Nanobody design against a DUF2922 protein

The target is a DUF2922 domain-containing protein from Clostridium bornimense.

Target sequence: MAKTLQMSFITAAGSKVSMNVPNPKDSITEEEVKTFMNLVKDKNIVETKGGDIIAIDSAKIVETSTTSLNVL

Starting nanobody, numbered sequentially along the chain: EVQLVESGGGLVQPGGSLRLSCAASGSSIIYYNMAWYRQAPGKGRELVAGIDIFGNTEYADSVKGRFTISRDNAKNTLYLQMNSLRPEDTAVYYCAFKEIQVGNDPAKDYWGQGTLVTVSS

A model of the two together, with the target as the first chain:
Amino acid sequence: MAKTLQMSFITAAGSKVSMNVPNPKDSITEEEVKTFMNLVKDKNIVETKGGDIIAIDSAKIVETSTTSLNVL
Amino acid sequence: EVQLVESGGGLVQPGGSLRLSCAASGSSIIYYNMAWYRQAPGKGRELVAGIDIFGNTEYADSVKGRFTISRDNAKNTLYLQMNSLRPEDTAVYYCAFKEIQVGNDPAKDYWGQGTLVTVSS
């Protein structure tokens, strides 16, 4: 199963943008994620189409599965 | 544009130590999952050690207990401390920075040019 950590932010233009980390370790904690997201917001060095990141929106882990069908 | 410059390779006797450095410019290393890979002649490139944006590390079984990956955010540099070197560690070592995807923009990987490590009597 493929897992992705999606960290969502709010830009100066009011839009949402996510940072996506593939294959996060199972041991990742909410505090580690929150600390990193605040660093991104406070350092403000990530460029986005909507301008500077001004706020944290949300974080989630998304898991995707794929089942191949035999159609031959 | 992120640029990576590796250094610290060379010729060393079995049992010796080397410290590889990967100096980054053009961006802060705190936004990347980072790793060292190596490629011996005639073989595929293999993961040696990795460090994620949260500081969690992983190692190939063949180097556990001998190699240590680390980073210095103030110097914007990734390191690989290699101890108890063996002839089978001989390879070109590459640092790799894996961009964290932002929005729908494709994530880019950045690679150094490689540094040769030769372990021989």

All structures and all changes in binding here are predictions, not measurements.

Q: The starting nanobody is the first template. How does it fare with N56D+Q101Y, in CDR2 and CDR3?

A: It is inferior by the score. The changes add a negative charge and an aromatic ring, but neither version docks reliably, so contacts cannot explain the loss.

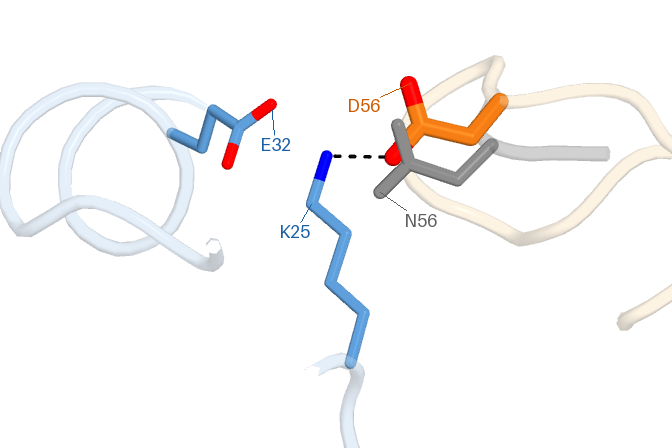
N56D near target K25 and E32, with the old side chain gray, the new one orange and target residues blue. Here and below, any dashes link polar atoms that lie close in one sampled model; the text counts only contacts that most of the models share.

Q: What does G103M do in CDR3?

A: The variant is inferior. Methionine puts a hydrophobic side chain on a flexible glycine position, and the placement stays uncertain.

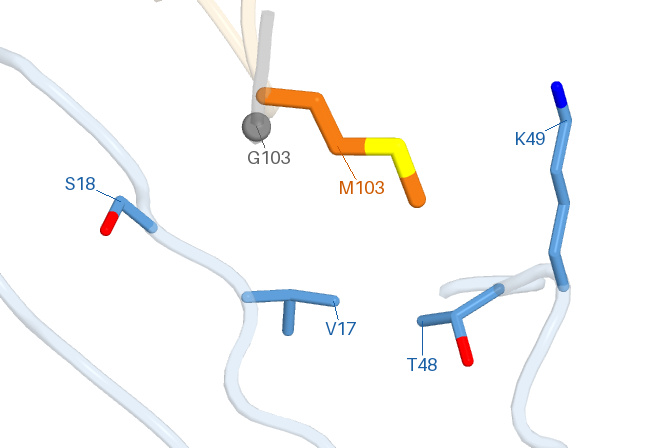
G103M with target V17, S18, T48 and K49.

Q: What about Y31F+F54Q, in CDR1 and CDR2?

A: This pair is also inferior. One ring loses its hydroxyl and another gives way to a polar amide, with no dependable model to show which matters.

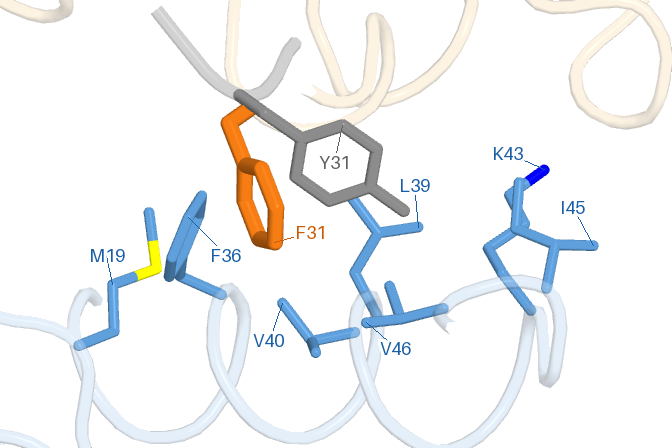
Y31F with target F36, V40, I45 and V46.

Q: Does I30L+F54V, in the same loops, help?

A: No, the score rates it inferior. Both positions stay hydrophobic, though the binder's residue 54 shrinks, and docking remains unresolved.

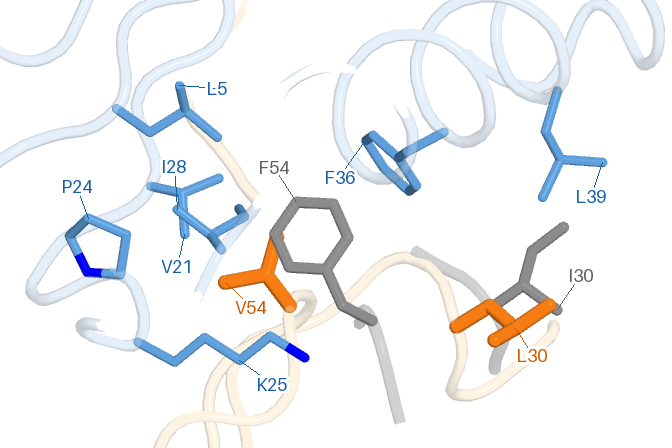
I30L+F54V with target L5, V21, I28, F36 and L39.

Q: How does G103R+D105I fare in CDR3?

A: It comes out inferior. The loop gains a positive charge and loses a negative one, without a trustworthy complex to interpret.

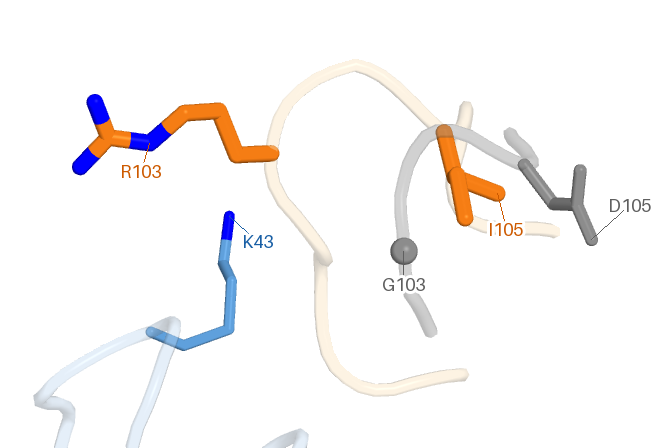
G103R+D105I near target K43, with the old binder overlaid on the new pose.

Q: What follows from S28L+I30L in CDR1?

A: The score is about level. The loop becomes more hydrophobic but finds no definite placement, and the starting nanobody remains the template.

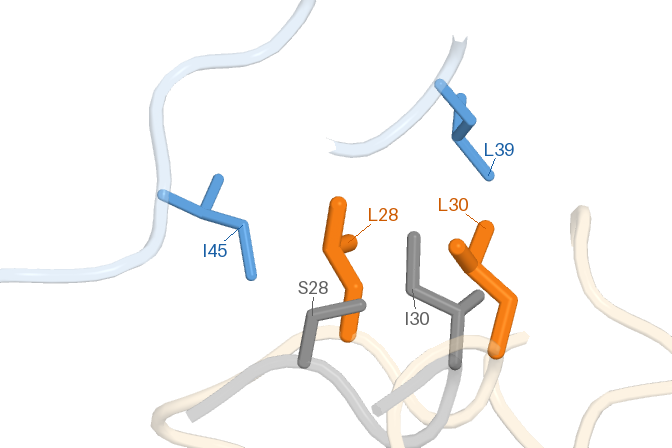
S28L+I30L with target L39 and I45.

Q: What does N56H do in CDR2?

A: It is superior by the score and becomes the template. The nanobody now docks credibly, with H56 lying against target K25, I28 and E32 and hydrogen bonding to E32. Histidine offers a flat ring and a hydrogen bond donor, which plausibly suits this mix of carbon surface and charge.

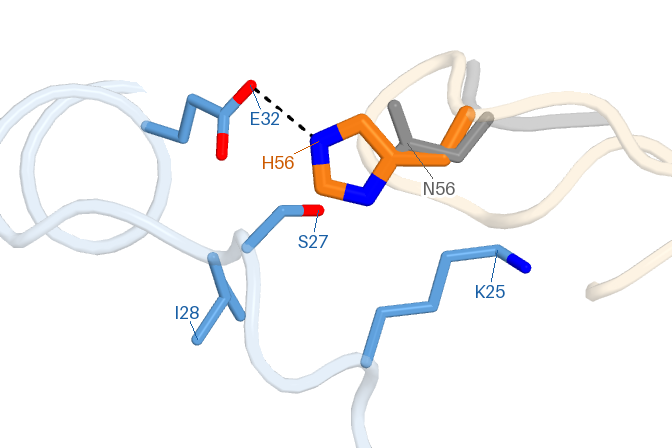
N56H with target K25, I28 and E32.

Q: How does S28M+H56E compare, in CDR1 and CDR2?

A: It is inferior. The binder's S28 only grazed target I45, whereas H56 bonded to target E32, and the docking now becomes uncertain. Glutamate could repel E32, although the methionine may also contribute.

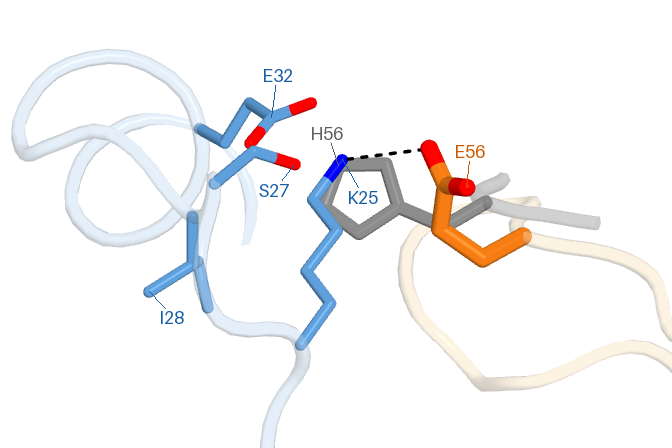
H56E with target K25, I28 and E32.

Q: And S28D+I100V, in CDR1 and CDR3?

A: The two designs are roughly equal, so the template stays. D28 forms a salt bridge with target K43 and rests on I45. The shorter V100 keeps target M19 but loses V21, and the binder's G103 loses a backbone hydrogen bond to target N20. Gains and losses may cancel.

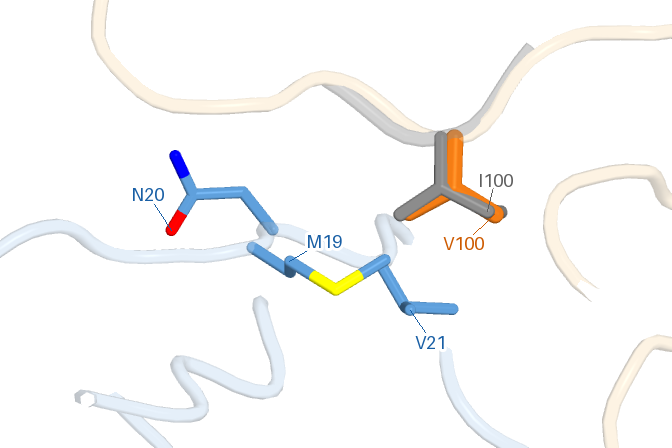
I100V with target M19, N20 and V21.

Q: What does D52F do in CDR2?

A: The result is inferior. The binder's D52 merely brushed target K25, yet with phenylalanine the model no longer settles on a placement. A bulky ring may not fit here.

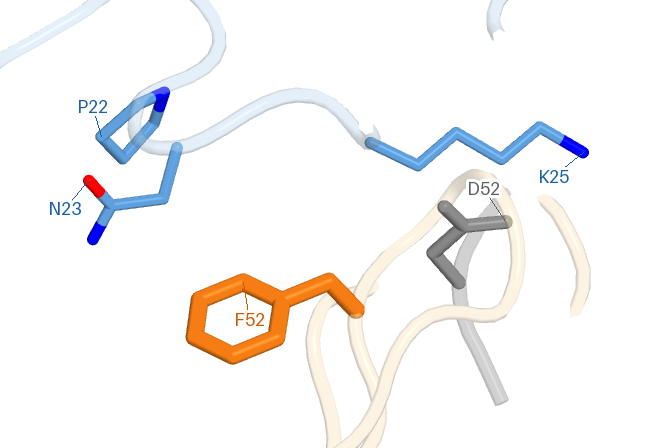
D52F with target P22, N23 and K25.

Q: How does I53T+H56Y fare in CDR2?

A: By the score it is inferior. Y56 keeps histidine's contacts, including the hydrogen bond to target E32. I53 sat against target F36, while the smaller, more polar T53 only skims V21 and F36. That may be the cost, but neighbouring contacts shift too, and the binder's G103 loses its bond to target N20.

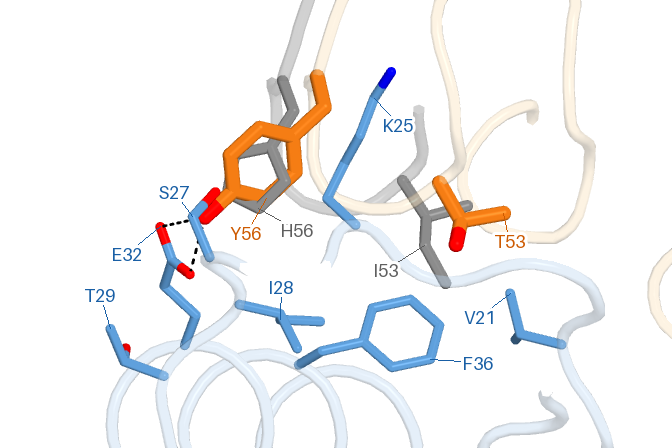
I53T+H56Y with target V21, K25, I28, E32 and F36.

Q: What comes of Y31L+V102I, in CDR1 and CDR3?

A: This design is superior, and both changes join the template. Y31 contacted target V40 and I45, while L31 meets I45 and V46. Residue 102 moves from target V46 to M19. The binder's I30 also gains target I45, and I100 gains F36. Better hydrophobic fit seems to outweigh losing the bond from binder G103 to target N20, though neither change can be credited alone.

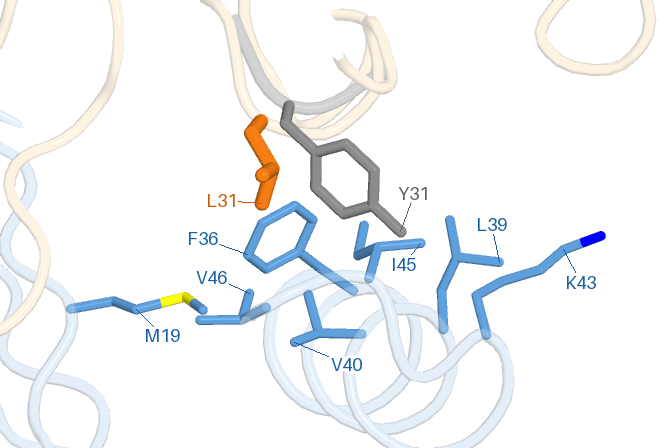
Y31L with target F36, V40, I45 and V46.

Q: How does I100A+Q101V fare in CDR3?

A: It is far inferior. I100 reached target M19, V21 and F36, but alanine reaches only M19. V101 preserves the backbone hydrogen bond to target N20 while losing glutamine's packing there, and the binder's H56 loses packing on target I28 and E32. Leaving the hydrophobic patch underfilled is a likely part of the cost.

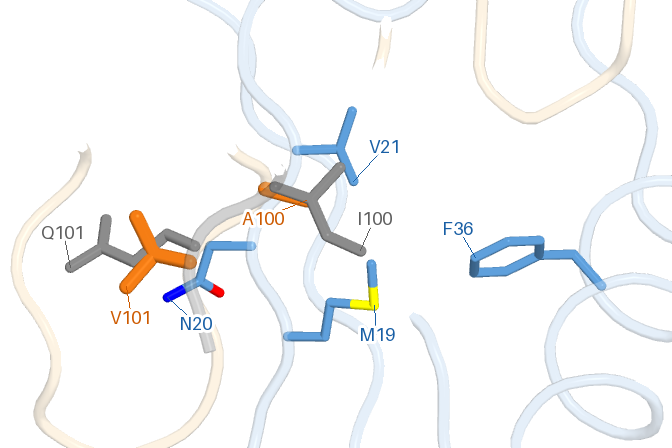
I100A+Q101V with target M19, N20, V21 and F36.

Q: What about I100M+I102N in the same loop?

A: This is also inferior by a wide margin. Both isoleucines touched target M19, and without them no convincing complex is predicted. Flexible methionine may fill the patch less well, or polar asparagine may suit it poorly.

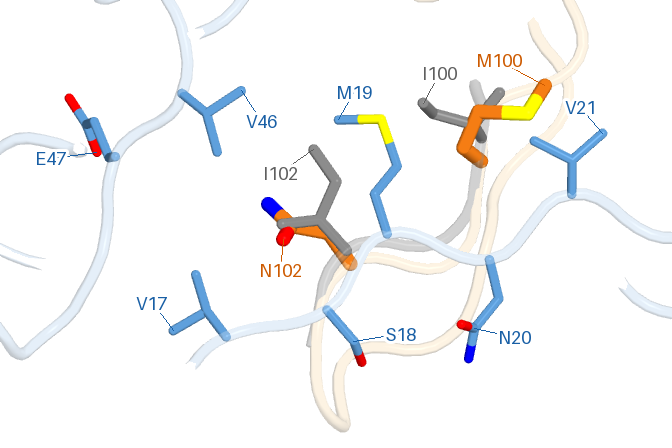
I100M+I102N with target M19, N20, V21 and V46.

Q: What does I30L+F54Y do, in CDR1 and CDR2?

A: The score marks it far inferior. I30 lay on target L39 and I45, and F54 nestled among target L5, I28, E32, V33 and F36, but the variant has no reliable placement. That mostly nonpolar pocket may not accept a hydroxyl. I30L was in a neutral pair earlier, but that template docked uncertainly, so it is not cleared.

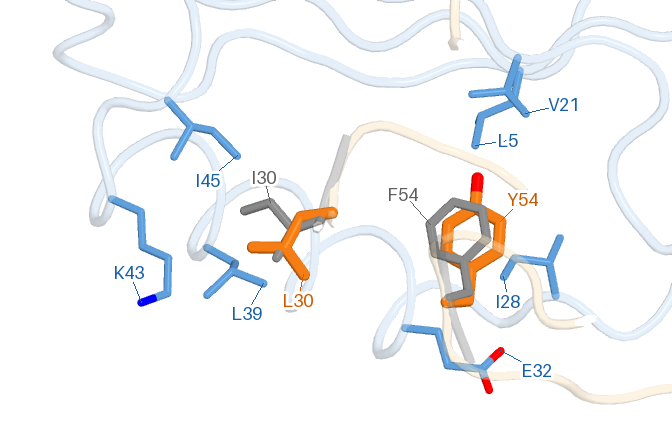
I30L+F54Y with target L5, I28, E32, L39 and I45.

Q: How does D52P+G103D compare, in CDR2 and CDR3?

A: It is superior and becomes the template. D103 keeps glycine's backbone pairing with target S18, adds a hydrogen bond to the S18 backbone, rests on V17 and bonds to N20 through its own backbone. P52 gives up a faint touch on target K25 and has no steady partner, though it may stiffen the loop.

The binder's F54 gains target M7 and V21, and I30 gains F36. Meanwhile, I53 loses target F36, and H56 loses I28 and its bond to E32. Closer pairing with the target strand could explain the gain, but the changes are not separated.

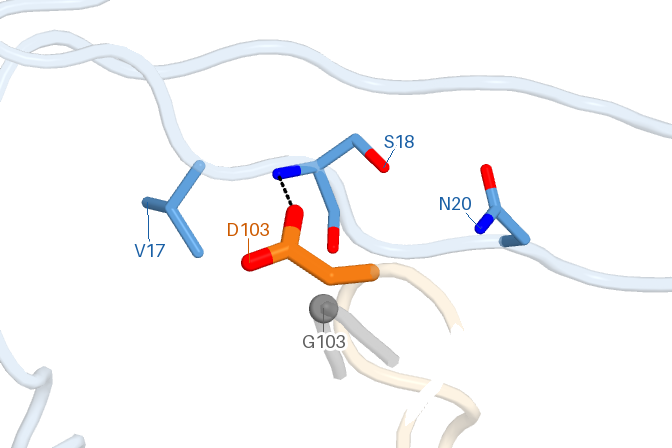
G103D with target V17, S18 and N20.

Q: What does P52D+I53V do in CDR2?

A: It is inferior. Residue 52 has no steady contact either way, and residue 53 trades target V21 for F36. The binder's H56 regains target I28 and E32, hydrogen bond included. However, I30 loses target F36, and F54 loses E32 and its backbone bond to K25. Seating F54 and I30 may matter more than H56's bond.

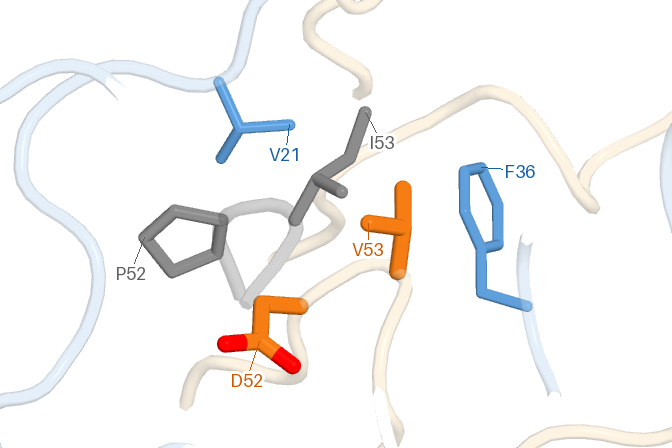
P52D+I53V with target V21 and F36.

The best design comes from round 16 and carries Y31L+D52P+N56H+V102I+G103D. It is far superior to the start by the score, with moderate confidence in its predicted interface.

Final sequence: EVQLVESGGGLVQPGGSLRLSCAASGSSIILYNMAWYRQAPGKGRELVAGIPIFGHTEYADSVKGRFTISRDNAKNTLYLQMNSLRPEDTAVYYCAFKEIQIDNDPAKDYWGQGTLVTVSS

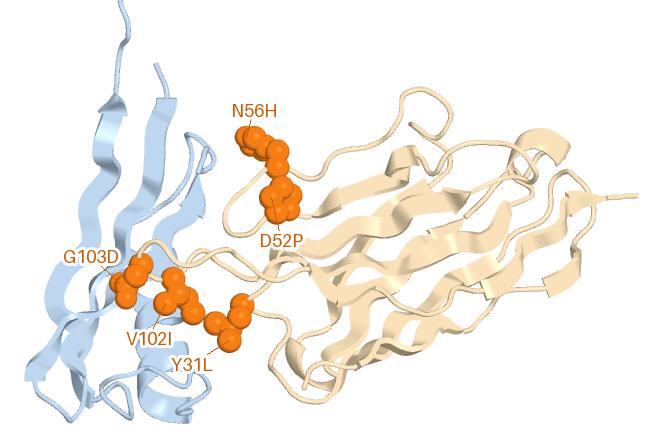
The final complex, with the target pale blue, the binder pale orange and side chains that differ from the start as orange spheres.

The predictions favor hydrophobic side chains against the target's helix and neighbouring strands. The binder's F54 is central, meeting target L5, M7, V21, I28, E32, V33 and F36, with a backbone bond to K25. Branched aliphatic residues surround it: I100 on target M19, V21 and F36, I53 on V21, I30 on F36, L39 and I45, and L31 on I45 and V46.

They also favor hydrogen bonds along the target strand, from binder Q101 to N20 and from D103 to S18 and N20. Histidine is favored at binder position 56, although it ends up packing only on target K25.

In the binder, the predictions argue against a bulky ring at 52 and methionine at 103. From paired changes only, they also discourage replacing F54, putting an acid at 56, shrinking I53, using alanine or methionine at 100, and making 102 polar.